# Antibody side chains against a TrkA-N domain surface

A phenylalanine on a helix, flanked by aliphatic and acidic side chains, is the most distinctive residue of this site on a TrkA-N domain-containing protein from Lentzea. The binder is an antibody Fv, with its heavy chain (HC) and light chain (LC) each numbered sequentially.

Target: MTDHILVIGYGDTGRCAVNAVLAAQPDARLTVLDIDLFAVVEAMANGASAILGDGRDRCALDEAAIDAADRVIVAVPDDLAAFLITRAVRPYNPDAVIVVVIREAENHALFLSSDATSVHIRHPDELT

Starting design: VH: EVTLKESGPALVKPTQTLTLTCTFSGFSLSTPGVAAGWIRQPPGKALEWLANILSNDQKAYNPSLKNRLTISKDTSKNQVVLTMTNMDPVDTATYYCARFGARGREVWGQGTMVTVSS VL: DIQMTQSPSSLSASVGDRVTITCLASEDIYERLAWYQQKPGKAPKLLIYAYNKLDSGVPSRFSGSGSGTDYTLTISSLQPEDFATYYCQQSLRYPLTFGGGTKVEIK

All structures and changes in binding here are predictions, not measurements.

At the start, HC L54 and F100 cover the target helix around L37 and F38, while HC N56 and Q58 hydrogen-bond to a neighbouring strand. The LC meets the target loops bearing I35, D36 and D78.

## Around the helix and the acidic loop

Trial 1 combines HC E106A with LC R93F and is predicted to impair binding. HC E106 only grazes target F38, while LC R93 rests on target I35, near the like-charged R56. Phenylalanine would remove that repulsion, but the variant cannot be placed reliably, so its contacts offer no explanation.

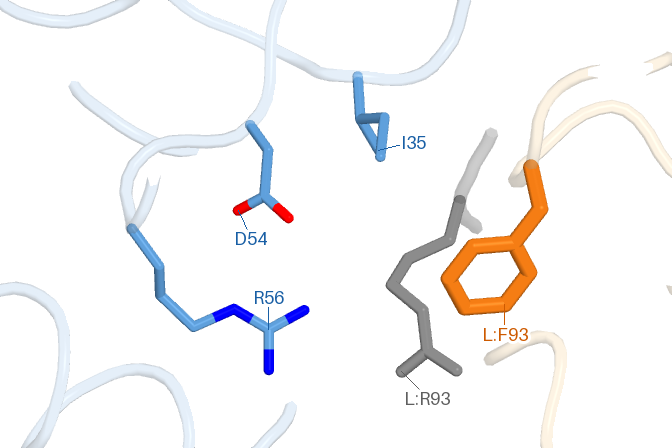
LC R93F beside target I35, D54 and R56, with the old side chain gray, the new one orange and the target blue. Only one of the repeated predictions is pictured each time, with dashes for its possible hydrogen bonds; a bond that most other predictions lack is treated as absent in the text.

Trial 2, HC A35K, makes the design far less likely to bind, by the model. This CDR-H1 alanine sits just within reach of target L37 and V41. No dependable pose emerges for the variant, but a long, charged lysine plausibly fits badly beside those hydrophobic residues.

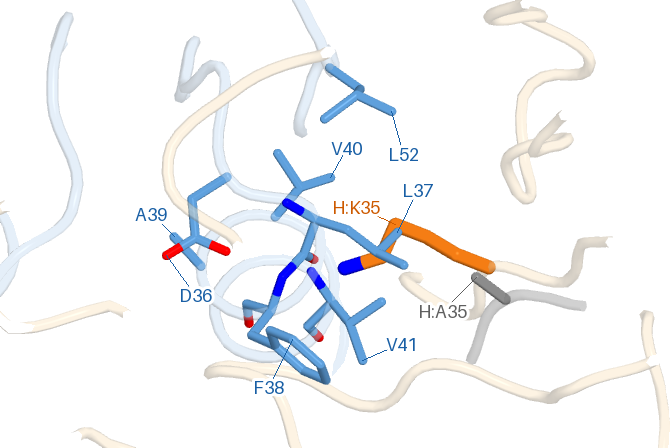
HC A35K, laid onto the earlier design's pose, near target L37, F38 and V41.

In trial 3, LC R32N with LC K53H is expected to reduce affinity sharply. LC R32 forms salt bridges with target D34 and D36, which neutral asparagine cannot make, and LC K53 lies near the positive target R15. The new binding geometry is uncertain, and neither substitution can be blamed alone.

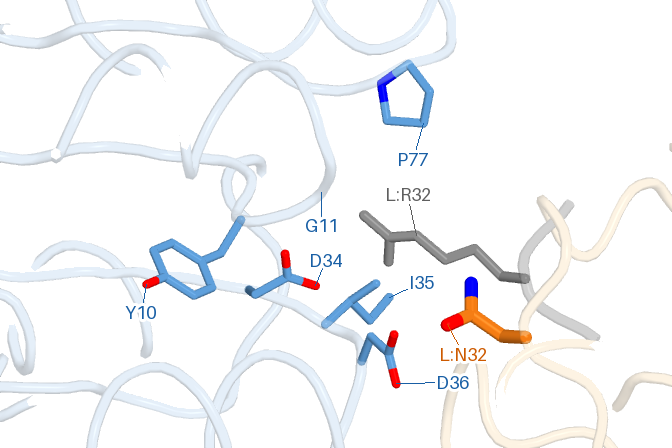
LC R32N near target D34, I35, D36 and P77.

## CDR-H3 and the neighbouring LC loops

Trial 4, HC R103H, leaves predicted binding about the same. Neither side chain holds a lasting contact with the target, which probably explains the indifference. The starting design remains the running best.

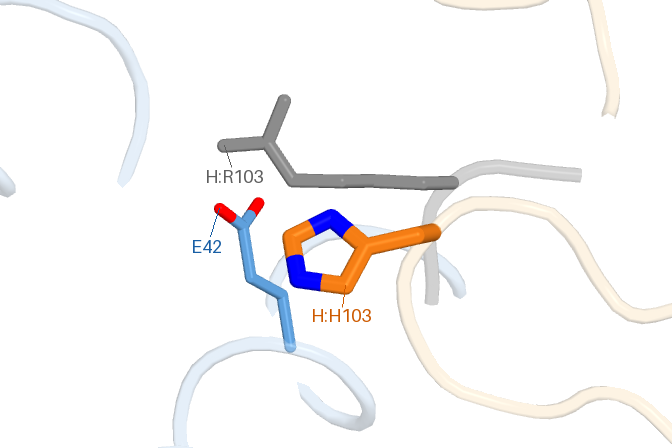
HC R103H shown with target E42.

Trial 5 pairs HC G104R with LC R32Y and is predicted to improve binding greatly, making it the running best. Where glycine has no stable contact, HC R104 lies against target F38. LC Y32 still touches target D36 but gives up the salt bridges. Nearby, HC R103 gains a backbone hydrogen bond to target E42, and LC S91 trades its hydrogen bond to target D36 for contact with F38. Arginine's flat, cationic end suits an aromatic ring, so better coverage of F38 is a plausible cause, though either substitution may contribute.

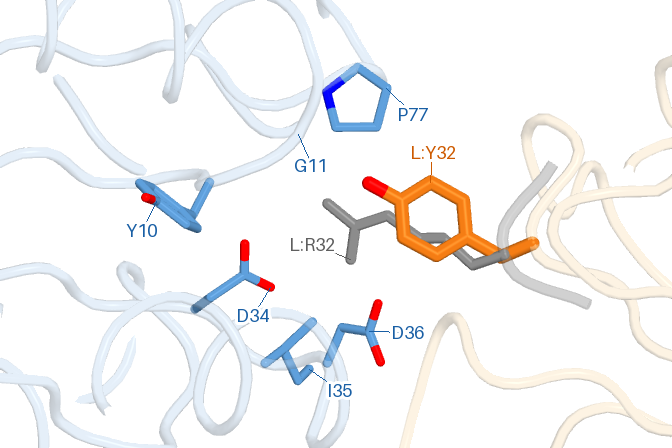
LC R32Y near target G11, D34, D36 and P77.

Trial 6, LC Y94T, is expected to enhance affinity and is carried forward. The tyrosine leans on target L52, whereas threonine merely brushes target I35, and LC L96 now reaches target F38. The smaller residue may let CDR-L3 settle closer to that ring, repaying the lost contact.

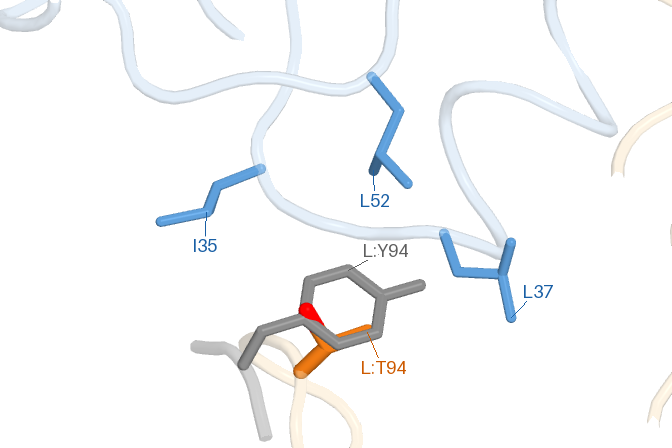
LC Y94T with target I35, L37 and L52.

## The strand edge and the helix face

Trial 7, HC V34F plus HC Q58F, is predicted to destabilize the complex. HC position 34 skims target V41 and M44 either way. HC Q58 lies along target I51 and L52 and hydrogen-bonds to the L52 backbone, while phenylalanine keeps only the L52 packing. The lost bond is a likely cost, since a strand's exposed backbone suits a polar partner.

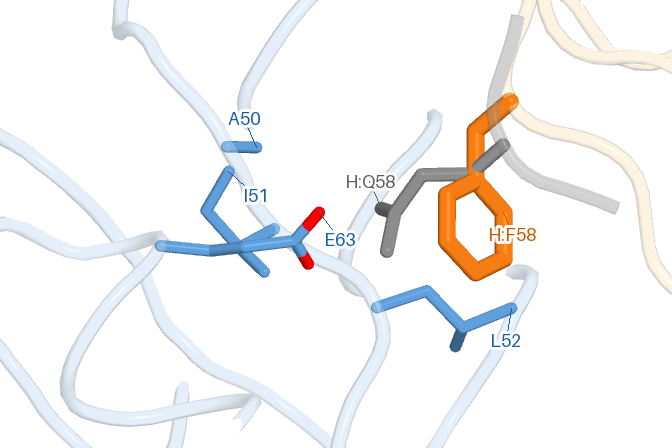
HC Q58F beside target A50, I51, L52 and E63.

In trial 8, HC F100M with HC R103T is predicted to diminish binding strongly. Methionine still meets target F38, but the backbone hydrogen bond from HC position 103 to target E42 disappears. A new hydrogen bond between LC Y30 and target D78 apparently does not compensate. Flexible methionine may match the ring less well, or branched threonine may shift CDR-H3.

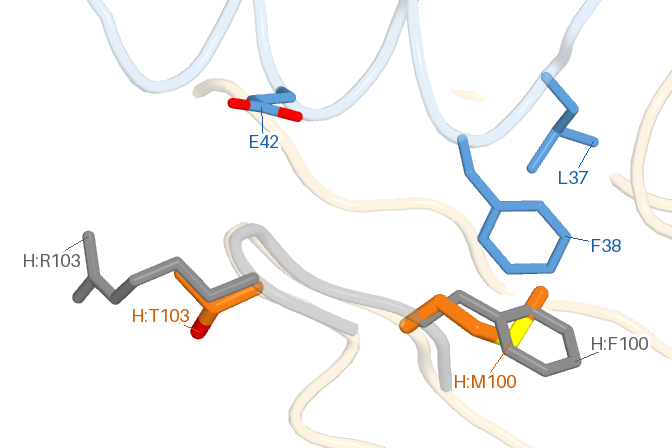
HC F100M and R103T with target L37, F38 and E42.

With LC L96K, trial 9 is less likely to bind, by the model. Both side chains contact target F38, but lysine brings a charge into a hydrophobic spot, probably at the cost of shedding water. LC R93 also leaves target I35 and approaches the positive target R56.

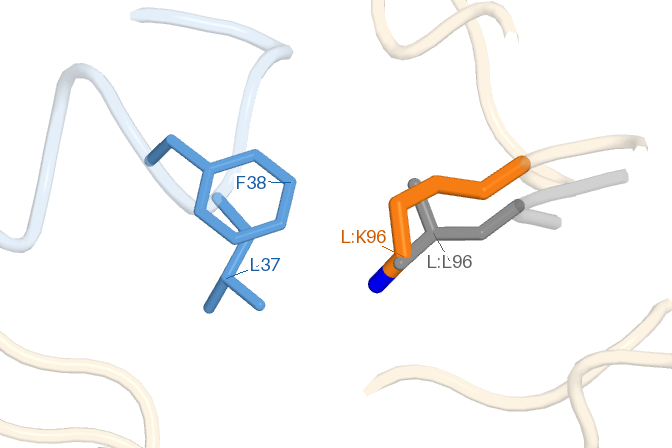
LC L96K next to target L37 and F38.

Trial 10 joins HC S55M to HC R104I and is predicted to impair binding severely. HC position 55 loses its light touch on target M44, and isoleucine misses target F38. The contacts of LC L96 with F38 and HC R103 with target E42 also vanish, as does HC Q58's packing against target L52. Although HC Q58 gains a bond to target A50 and HC F100 reaches target L37, the pattern suggests a shifted interface that leaves F38 less covered. The trial 6 design remains the running best.

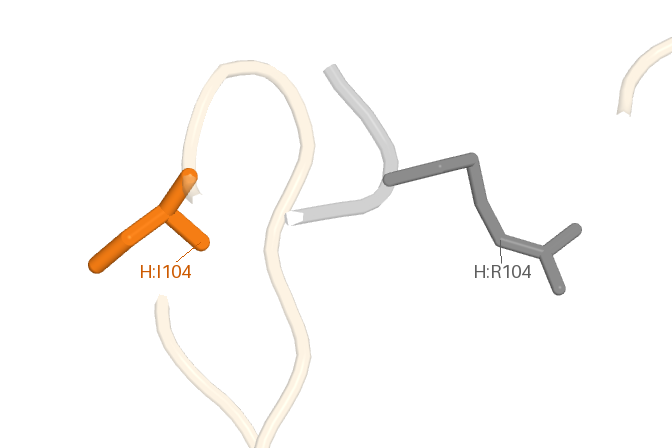
HC R104I, with the old binder laid onto the new pose and no target residue close enough to draw.

## Where the acidic loop meets the helix

Trial 11, LC Y32T with LC S91T, is predicted to boost binding and becomes the running best. By now LC Y32 only skims target G11, D36 and P77, and threonine retains a faint touch on D36. LC position 91 contacts target F38 before and after. The contacts explain little here, though shedding an underused ring or adding a methyl beside F38 could help.

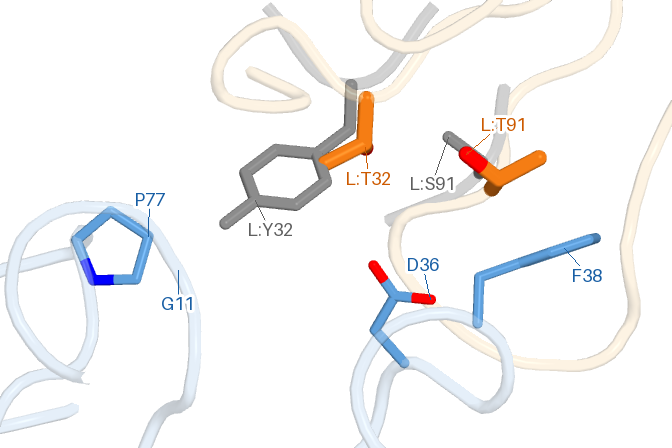
LC S91T and Y32T with target G11, D36, F38 and P77.

In trial 12, HC F100Y with HC R105K leaves expected affinity essentially unchanged and is not kept. HC F100 spans target L37, F38 and V41, whereas tyrosine engages only F38. HC position 105 has no lasting contact in either form. Preserving the aromatic pairing with F38 may be enough.

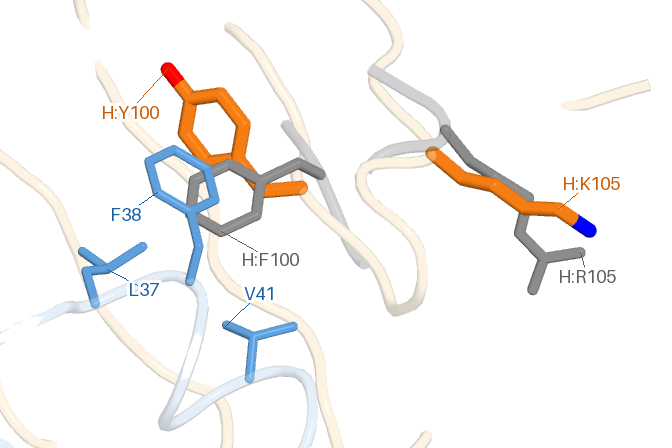
HC F100Y and R105K with target L37, F38 and V41.

Trial 13, LC T32K, is about as likely to bind as the running best, by the model, so threonine stays. Lysine turns a glancing contact with target D36 into a salt bridge. The attraction may be offset by the cost of desolvating the charges and immobilizing a long side chain.

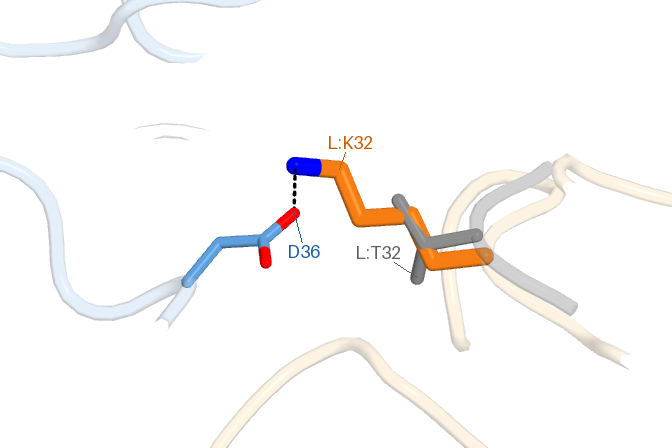
LC T32K beside target D36.

Trial 14 combines HC L54F with HC F100L and is expected to reduce affinity. HC F54 adds target L37 and V41 to leucine's contacts with V40, M44 and L52, while HC L100 loses those same two residues and keeps F38. HC Q58 exchanges packing on target L52 for a hydrogen bond to the A50 backbone. Extra bulk may displace CDR-H2, or HC position 100 may need its ring, as trial 8 also suggests.

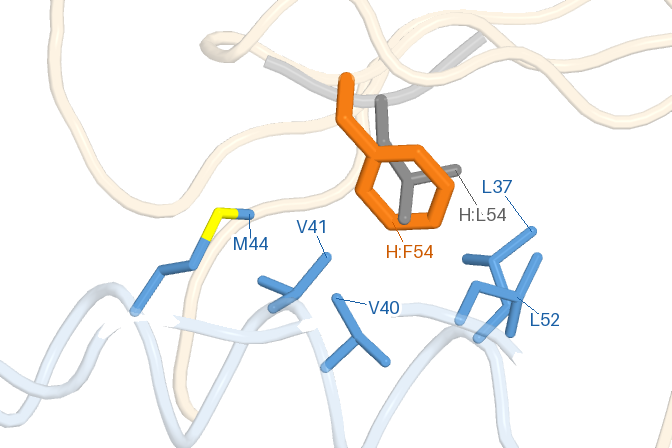
HC L54F among target L37, V40, V41, M44 and L52.

## The whole interface

The best design overall comes from trial 11. It differs from the start by HC G104R and LC R32T, S91T and Y94T, which together are predicted to improve binding greatly, with a confidently modelled interface.

Final design: VH: EVTLKESGPALVKPTQTLTLTCTFSGFSLSTPGVAAGWIRQPPGKALEWLANILSNDQKAYNPSLKNRLTISKDTSKNQVVLTMTNMDPVDTATYYCARFGARRREVWGQGTMVTVSS VL: DIQMTQSPSSLSASVGDRVTITCLASEDIYETLAWYQQKPGKAPKLLIYAYNKLDSGVPSRFSGSGSGTDYTLTISSLQPEDFATYYCQQTLRTPLTFGGGTKVEIK

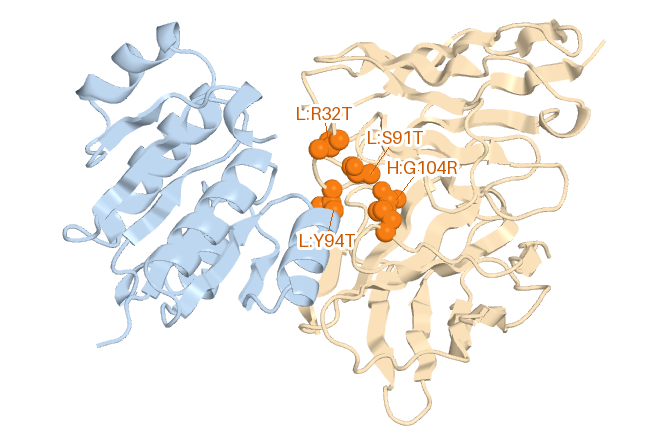
The final complex, with the target pale blue, the binder pale orange and side chains that differ from the start as orange spheres.

The predictions favor surrounding target F38 with an aromatic ring at HC 100, arginine at HC 104, threonine at LC 91 and leucine at LC 96, although several of these preferences rest on paired substitutions. Further along the helix, they favor leucine at HC 54 and a CDR-H3 backbone able to reach target E42. The target strand suits the amides of HC N56 and Q58, while LC Y30 and R93 cover the target loops. Small threonines serve well at LC 32 and 94, and a salt bridge to target D36 brings no clear predicted gain.

The models argue against lysine beside the hydrophobic helix face, at HC 35 or LC 96. More tentatively, they disfavor aromatic bulk at HC 54 or 58 and any change that uncovers target F38.